The target is NADPH-quinone reductase from Lactobacillaceae.

Target sequence: MQTLIIVAHPELARSNTQPFFKAAIENFSNVTWHPLVADFNVEQEQSLLLQNDRIILEFPLYWYSAPALLKQWMDTVMTTKFATGHQYALEGKELGIVVSTGDNGNAFQAGAAEKFTISELMRPFEAFANKTKMMYLPILAVHQFLYLEPDAQQRLLVAYQQYATNVGALEHHHHHH

Starting binder: MKFRTREERERYELFEFFKSIMEKALERGSYELFALWVKVASEKFPEYSKELLEFLKRLARRQ

Predicted starting complex, target first:
């Protein structure tokens, strides 16, 4: 299984979290770390998508959504002709989300400071996956990575590695065979 | 230490924060995490590479 990580961070060189995630997967030959640049080539991006089985969108939460860079990439790369229409070039591929926040995870729930769960805020990506016939994976939410206790940081990095490489990521809750 | 810009001061404060996490990871016996933080810091803050080396030497002498 081949995995493509679309890293949509508008100030990636200033990111404090992304270097740890890059380092966690850089030795996996079946994982491609692909930081977006503003002047990407549409045909090259589409070719990269076609070469991979799992597509992970990785970004910081900006104003309850993705950064403008990711929206620009999706609007121009995921054309109706390519992603839907008669081609459905992404059909059967997996769509994952790795979203990082500067807030405690407990803030993202009914009755808490941010009111809405991460899943609720990512609904547009779920809608995209449904429209394009992709398999929508459970979201990996990363809350305040730098401030986690060391054991929690280590567990999250392992979870990220598994999210990128593990076949049947949706099946982690099943047991017995 | 004197900083010429706000950005230079913020980078140094972040470097100091990285060193504090390295100490915490080492104190907890999380040696893989410690090594990862050292690696990331050396790549992120090349301008502080000498200070990082001296800091690591001090940590090694404490052990």
């Amino acid at each position: 299984m081949q995995t493509l990580i679309i890293v949509a961070h508008p100030e990636l060189a200033r990111s404090n979290t992304q270097p740890f995630f890059k380092a966690a997967i850089e030795n996996f030959s079946n994982v491609t770390w692909h930081p977006l640049v503003a002047d990407f080539n549409v045909e090259q991006e589409q070719s990269l998508l076609l070469q991979n089985d799992r597509i992970i969108l990785e970004f910081p939460l900006y104003w309850y959504s993705a950064p403008a860079l990711l929206k620009q990439w999706m609007d121009t790369v995921m054309t109706t002709k390519f992603a839907t229409g008669h081609q459905y070039a992404l059909e059967g591929k997996e769509l994952g989300i790795v979203v990082s926040t500067g807030d405690n995870g407990n803030a993202f729930q009914a009755g808490a400071a941010e009111k809405f769960t991460i899943s609720e805020l990512m609904r547009p990506f779920e809608a995209f996956a449904n429209k394009t016939k992709m398999m929508y994976l459970p979201i990996l939410a990363v809350h305040q990575f730098l401030y986690l206790e060391p054991d929690a940081q280590q567990r999250l990095l392992v979870a990220y590695q598994q999210y990128a490489t593990n076949v049947g990521a949706l099946e982690h809750h099943h047991h017995h065979h | 230490m004197k900083f010429r810009t706000r950005e230079e001061r913020e980078r140094y404060e972040l470097f100091e924060f990285f060193k504090s996490i390295m100490e915490k990871a080492l104190e907890r016996g999380s040696y893989e995490l410690f090594a990862l933080w050292v690696k990331v810091a050396s790549e992120k803050f090349p301008e502080y590479s000498k200070e990082l080396l001296e800091f690591l030497k001090r940590l090694a002498r404490r052990q």

Every structure and every effect on binding described here comes from computation, not from experiment.

## Variant 1: I21M

Binder residue I21 sits in helix 1. Its contacts are unknown, because the starting design cannot be placed reliably on the target. What's the binding verdict on I21M?

Prediction: Favorable, with much stronger binding. The binder now settles into a defined position, where M21 grazes target L146, L148 and Q153. Flexible methionine may fit here better than branched isoleucine, though such light contacts hardly explain so large a gain. This variant becomes the current lead.

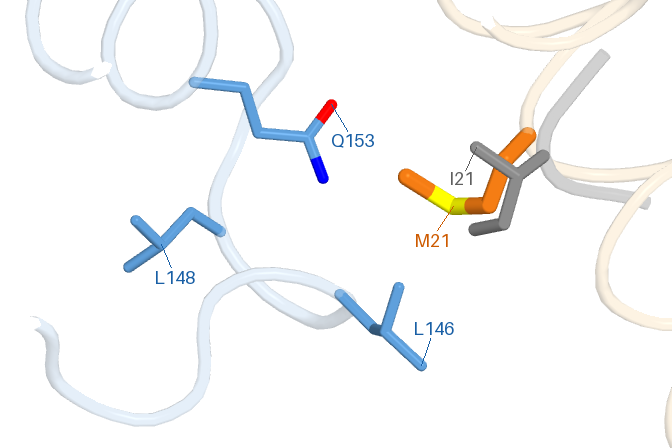
I21M beside target L146, L148 and Q153, with the old side chain gray, the new one orange and target residues blue. Throughout, dashed lines are the polar contacts of just the one model drawn; the text counts only contacts that most of the models share.

## Variant 2: F18Y and V40A

In the binder, F18 of helix 1 rests against target F20, and V40 of helix 2 against target P19 and F20. Gain, loss or no change from F18Y with V40A?

Prediction: A large loss. The binder no longer has a reliable placement. An added hydroxyl and a shortened side chain could each spoil the nonpolar cover over F20. Neither change is kept.

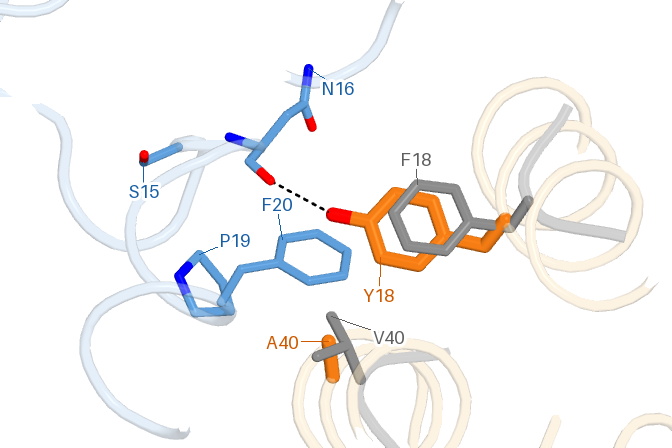
V40A and F18Y near target S15, N16, P19 and F20.

## Variant 3: F17W and F18L

Binder F17, in helix 1, lies against target L146 and Y147, while its neighbor F18 meets target F20. How do F17W and F18L affect the thermodynamic favorability of binding?

Prediction: It falls sharply. No dependable bound arrangement emerges. Both replacements are hydrophobic, which suggests that shape also matters at one or both positions. The current lead stands.

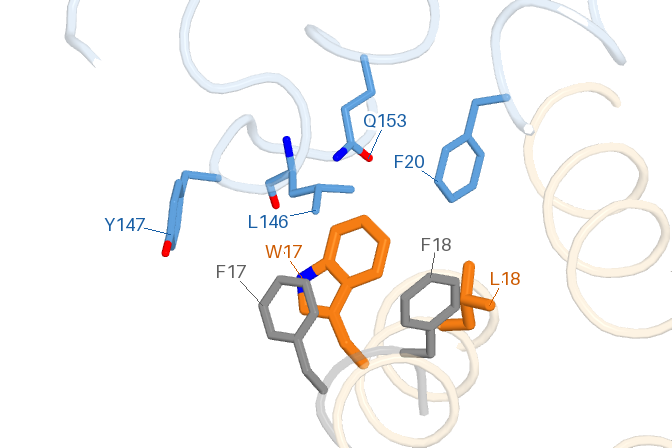
F17W and F18L with target F20, L146, Y147 and Q153.

## Variant 4: M21I and S30M

Binder M21 brushes target L146, L148 and Q153, and S30, in the loop between the helices, brushes target P150 and D151. True or false: compared with the current lead, M21I with S30M changes binding very little.

Prediction: True. I21 lightly touches L146 and Q153, while M30 lies against P150, D151 and Q154. The added loop contact may offset the return to isoleucine, which fared poorly in the starting design. The pair is not adopted.

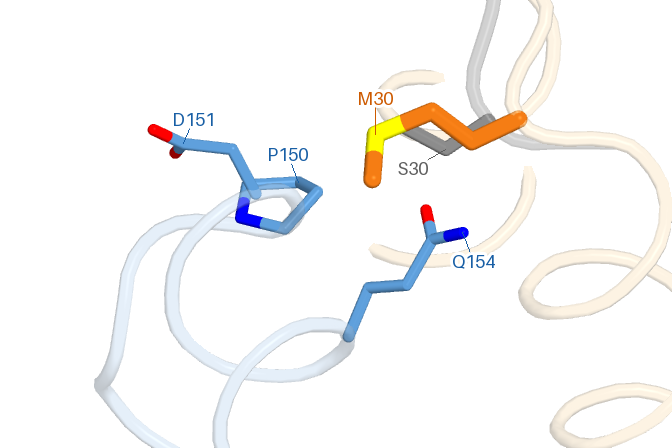
S30M next to target P150, D151 and Q154.

## Variant 5: S42A and K44R

In binder helix 2, S42 has no lasting contact with the target. K44 hydrogen-bonds to the backbone of target S15 and to N16, which it also leans on. Do S42A and K44R bring a gain of affinity?

Prediction: No, they reduce affinity. A42 remains out of contact. R44 keeps a hydrogen bond to N16, but shifts its backbone bond and its packing to target R14. The broader arginine tip may fit this loop less well, although S42A could also contribute. Both are dropped.

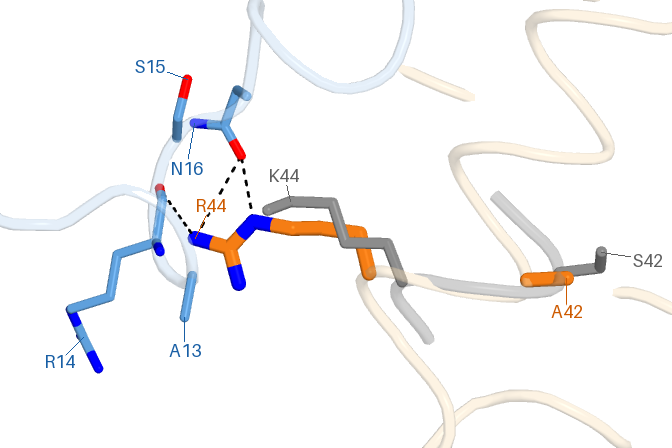
K44R and S42A, shown with target A13, R14, S15 and N16.

## Variant 6: F17Y and V40A

Binder F17 covers target L146 and Y147, and binder V40 covers target P19 and F20. What's the verdict on F17Y with V40A?

Prediction: Unfavorable, with much weaker binding. The binder's position becomes uncertain. V40A is shared with variant 2, making lost bulk at position 40 a suspect, but each time it accompanies a new tyrosine that could be responsible. The current lead stays.

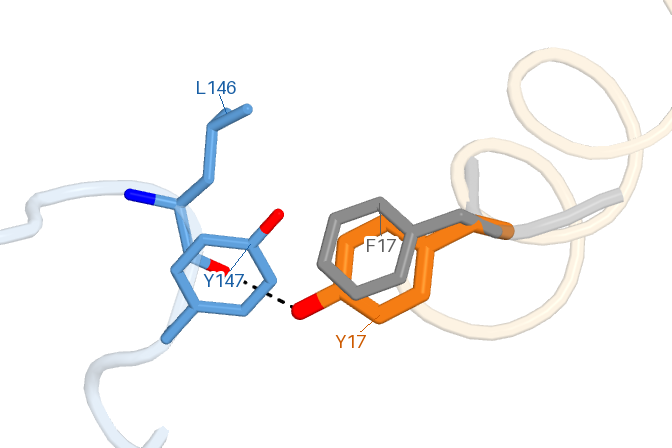
F17Y beside target L146 and Y147.

## Variant 7: S30A and L33Q

Binder S30 skims target P150 and D151, while L33, in helix 2, sits against target P150 and Q153. Gain, loss or no change from S30A with L33Q?

Prediction: A loss. A30 only grazes P150. Q33 retains leucine's partners and adds a hydrogen bond to Q153. Elsewhere, binder E7 gains a salt bridge to target R14, and binder R28 loses contact with P150. The new polar bonds apparently do not repay the weakened nonpolar cover around the proline. The pair is set aside.

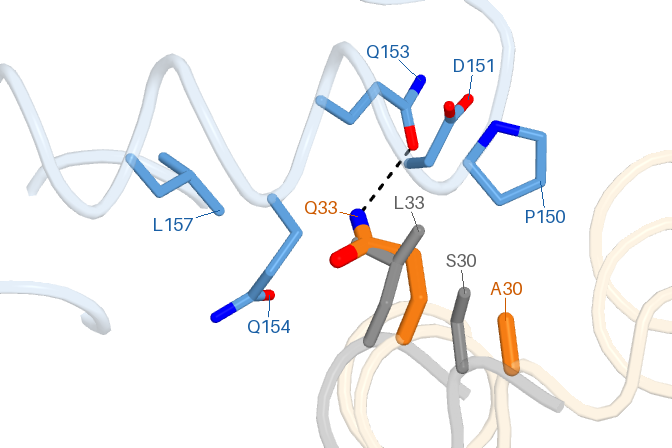
L33Q and S30A among target P150, D151, Q153, Q154 and L157.

## Variant 8: K24A and L33K

Binder K24, in helix 1, forms a salt bridge with target E149 and touches P150. Binder L33 meets P150 and Q153. What do K24A and L33K do to the favorability of binding?

Prediction: It drops steeply. The binder cannot be positioned with confidence. Removing a salt bridge and putting a charge in a leucine's place are both plausible causes. Neither change carries forward.

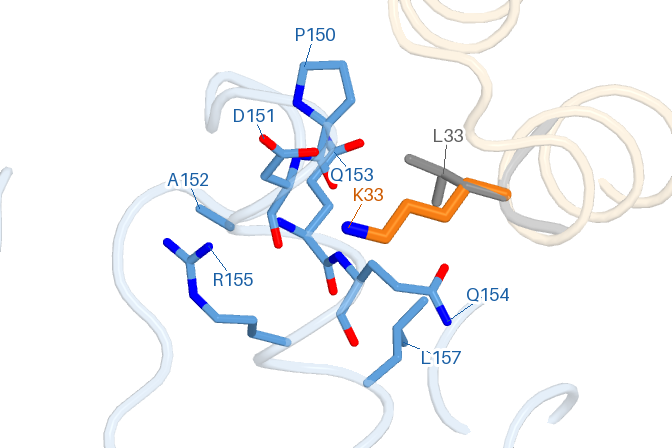
L33K overlaid on the current lead's pose, near target P150, D151, Q153, Q154 and L157.

## Variant 9: L33N

Here binder L33, which lies against target P150 and Q153, is changed alone. True or false: L33N makes little difference to binding.

Prediction: False; binding deteriorates greatly. N33 touches P150 and hydrogen-bonds to Q153, but no longer nestles against that glutamine. Asparagine is close to leucine in size, so this position probably needs nonpolar surface more than a hydrogen bond, consistent with variants 7 and 8. L33 stays.

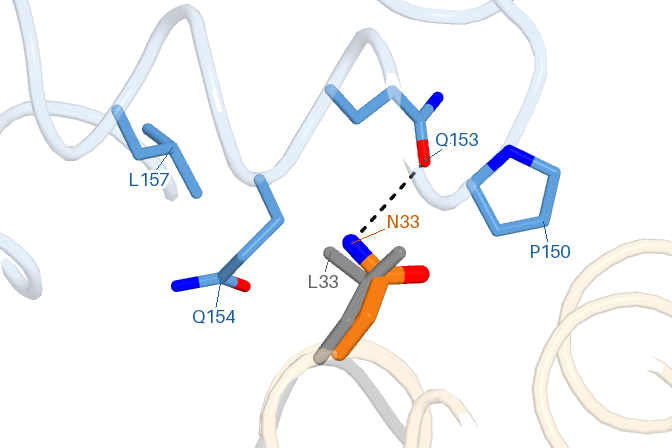
L33N with target P150, Q153, Q154 and L157.

## Variant 10: R11D and L14T

In binder helix 1, R11 makes no persistent target contact, and L14 just reaches target N16. Do R11D and L14T bring a gain of affinity?

Prediction: Yes, affinity improves. D11 forms a salt bridge with target R14, while T14 still only brushes N16. Binder E7 now rests on R14, F18 reaches N16, and K44 adds a hydrogen bond to the backbone of target A13. Swapping a positive charge for a negative one near an arginine is a likely reason, though L14T may share the credit. This variant becomes the current lead.

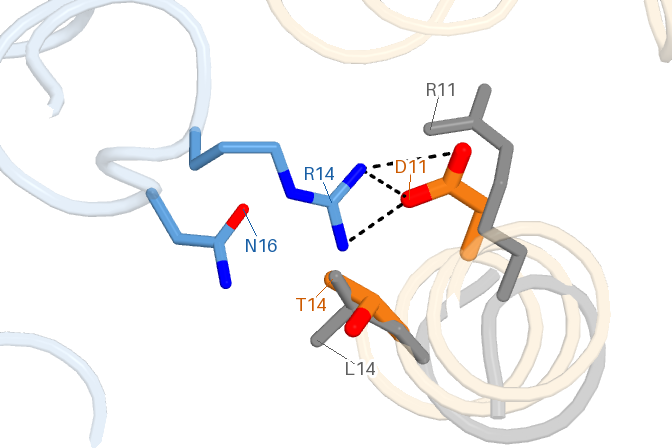
Binder changes L14T and R11D beside target R14 and N16.

## Variant 11: R28Y and K44E

Binder R28, in helix 1, pairs with target E149 and leans on P150. Binder K44 hydrogen-bonds to target N16 and the backbone of A13 and S15. What's the binding verdict on R28Y with K44E?

Prediction: Unfavorable, and by a wide margin. Y28 keeps the P150 contact without the salt bridge, and E44 gives up the hydrogen bonds to lie against target P19. Binder S30 gains a hydrogen bond to target Q154, but the E7 and F18 contacts from variant 10 vanish. Glutamate cannot donate to backbone carbonyls as lysine can, so the pair probably weakens polar anchors at both ends of the site. It is discarded.

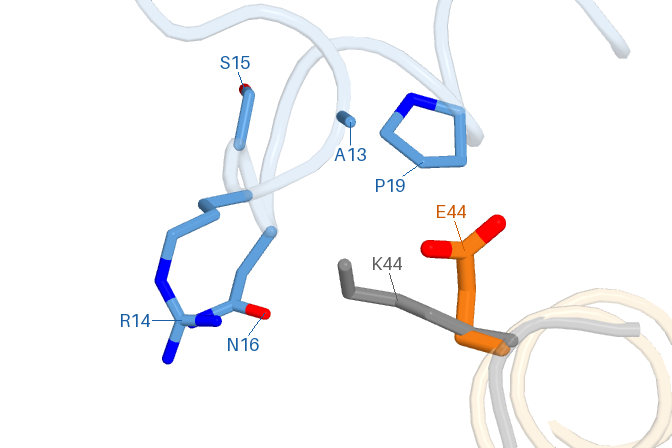
K44E near target A13, R14, S15, N16 and P19.

## Variant 12: F17L and L33A

Binder F17 contacts target L146 and Y147, and binder L33 contacts target P150 and Q153. Gain, loss or no change from F17L with L33A?

Prediction: A large loss. L17 keeps the same partners, but A33 leaves both of its own and touches Q154. Binder A25 moves against P150, and F18 loses target N16. Alanine is probably too small to fill leucine's place, and losing the ring at position 17 may add to the cost. The current lead holds.

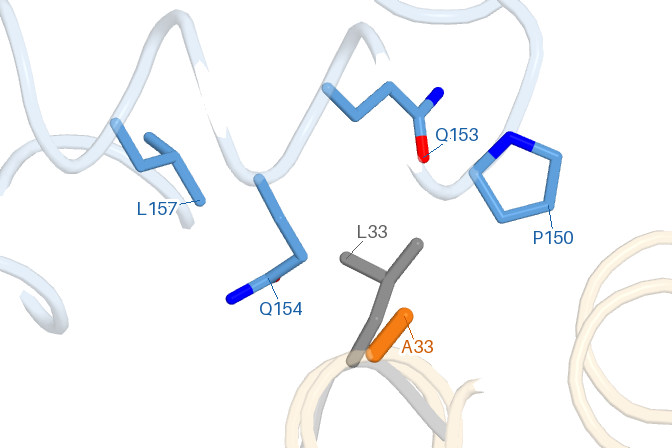
L33A with target P150, Q153, Q154 and L157.

## Variant 13: S30L and W37I

Binder S30 only skims target P150. W37, in helix 2, spans target F20, L146 and Q153 and hydrogen-bonds to Q153. How do S30L and W37I affect the favorability of binding?

Prediction: It goes up. L30 lies against P150 and D151, and I37 keeps only F20. Binder M21 now settles onto F20 and L146, and T14 onto target N16. Meanwhile F18 loses N16, and K24 loses its E149 salt bridge and most of its P150 contact. Removing the bulky tryptophan may let methionine move in while leucine covers the proline, but the two effects are not separated. This variant becomes the current lead.

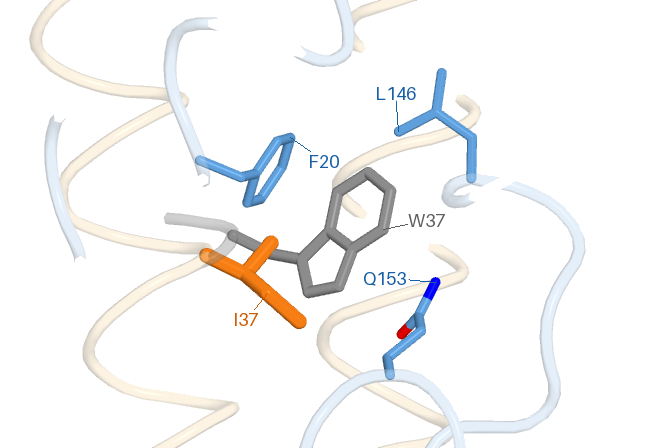
W37I beside target F20, L146 and Q153.

## Variant 14: E7W and M21Y

Binder E7, in helix 1, rests along target R14, and binder M21 fits against target F20 and L146. True or false: E7W with M21Y changes binding very little.

Prediction: False; binding is much weaker. W7 still touches R14. Y21 contacts L146 and Q153 and hydrogen-bonds to the backbone of L146 and L148, but leaves F20. Binder T14 loses target N16, while K44 regains a hydrogen bond to it. A rigid tyrosine may suit this space less well than methionine, though E7W could contribute. Neither is retained.

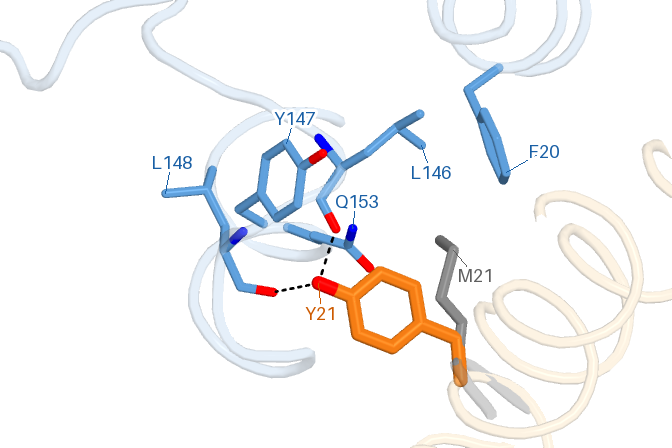
M21Y among target F20, L146, Y147, L148 and Q153.

## Variant 15: E10Q and K24I

Binder E10, in helix 1, makes a salt bridge with target R14, and binder K24 now only grazes target P150. Do E10Q and K24I bring a gain of affinity?

Prediction: No, affinity falls. Neutral Q10 merely brushes R14, while I24 presses against P150. Binder F18 gains contact with target L146 and K44 a hydrogen bond to N16, but R28 loses a salt bridge to target D151. The lost charge pairs may outweigh the added contacts. Both changes are left behind.

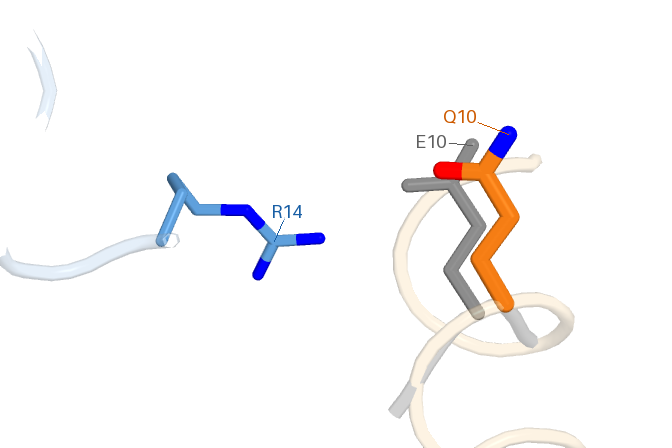
E10Q next to target R14.

## Variant 16: E7R

Binder E7 lies along target R14 without forming a salt bridge. What's the binding verdict on E7R?

Prediction: Indifferent, with no real change. R7 keeps the contact despite bringing like charges together, and binder K44 gains a hydrogen bond to target N16. Charge seems to matter little here, perhaps because water screens it. The current lead keeps E7.

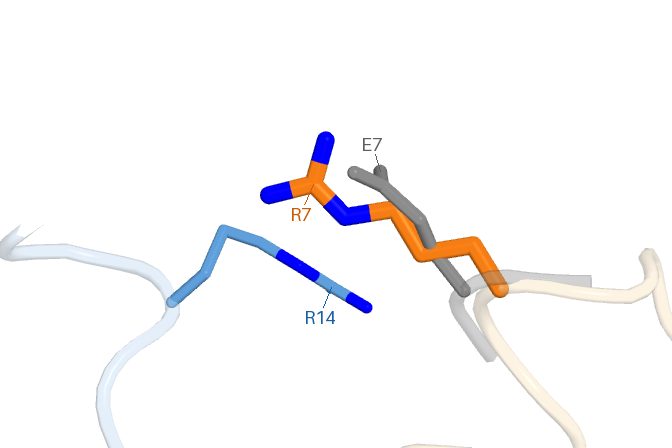
E7R next to target R14.

## Variant 17: K24I

Binder K24, in light contact with target P150, is now changed alone. Gain, loss or no change from K24I?

Prediction: A loss. I24 sits more firmly on P150, binder F18 reaches target L146, and K44 hydrogen-bonds to N16, while E7 slips off R14. These contacts do not clearly explain the result. Lysine's charge may help near target E149 and D151 even without a salt bridge. Since K24I is costly alone, variant 15's loss cannot be pinned on E10Q. K24 stays.

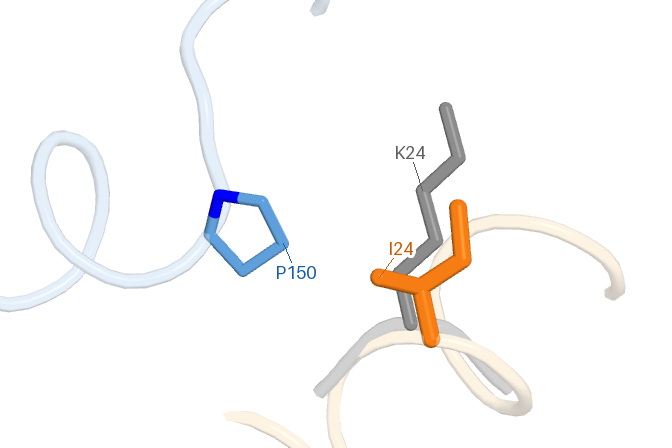
K24I beside target P150.

## What this target wants

The best design is variant 13, which carries R11D, L14T, I21M, S30L and W37I. Its modelled interface is confident, and it is predicted to bind far better than the start.

Final binder: MKFRTREEREDYETFEFFKSMMEKALERGLYELFALIVKVASEKFPEYSKELLEFLKRLARRQ

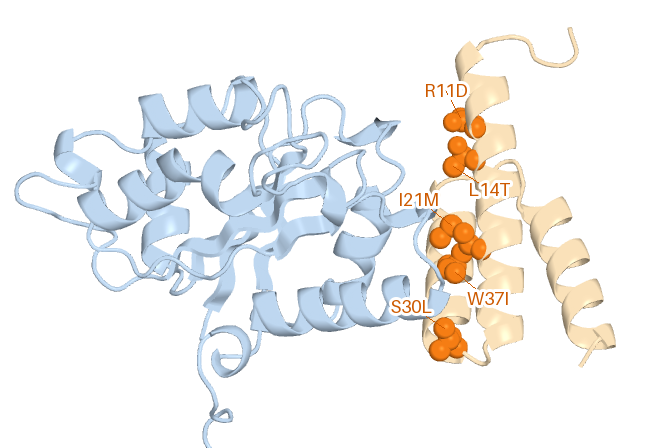
The whole final complex, with the target pale blue, the binder pale orange and side chains that differ from the start as orange spheres.

The predictions favor a nonpolar center. Binder F18, M21, L36, I37 and V40 gather around target F20, while F17 covers target L146 and Y147. Beside target P150, they favor leucine at binder positions 30 and 33. The evidence is most direct for M21 and L33, whose positions were changed alone. Most other preferences rest on paired changes, and L36 is untested.

Around this center, the predictions favor complementary polar groups. Binder E10 and D11 pair with target R14, R28 with target E149 and D151, and the untested K39 with target E26. Binder T14 and K44 meet target N16, with K44 also bonding to the S15 backbone. Lysine is preferred over isoleucine at position 24, while position 7 tolerates either charge.

The predictions argue against polar or very small residues at binder position 33 and, less certainly, against shrinking V40 or replacing F17, F18, R28 or K44. Above all, they discourage trading a well-fitted nonpolar contact for a new hydrogen bond.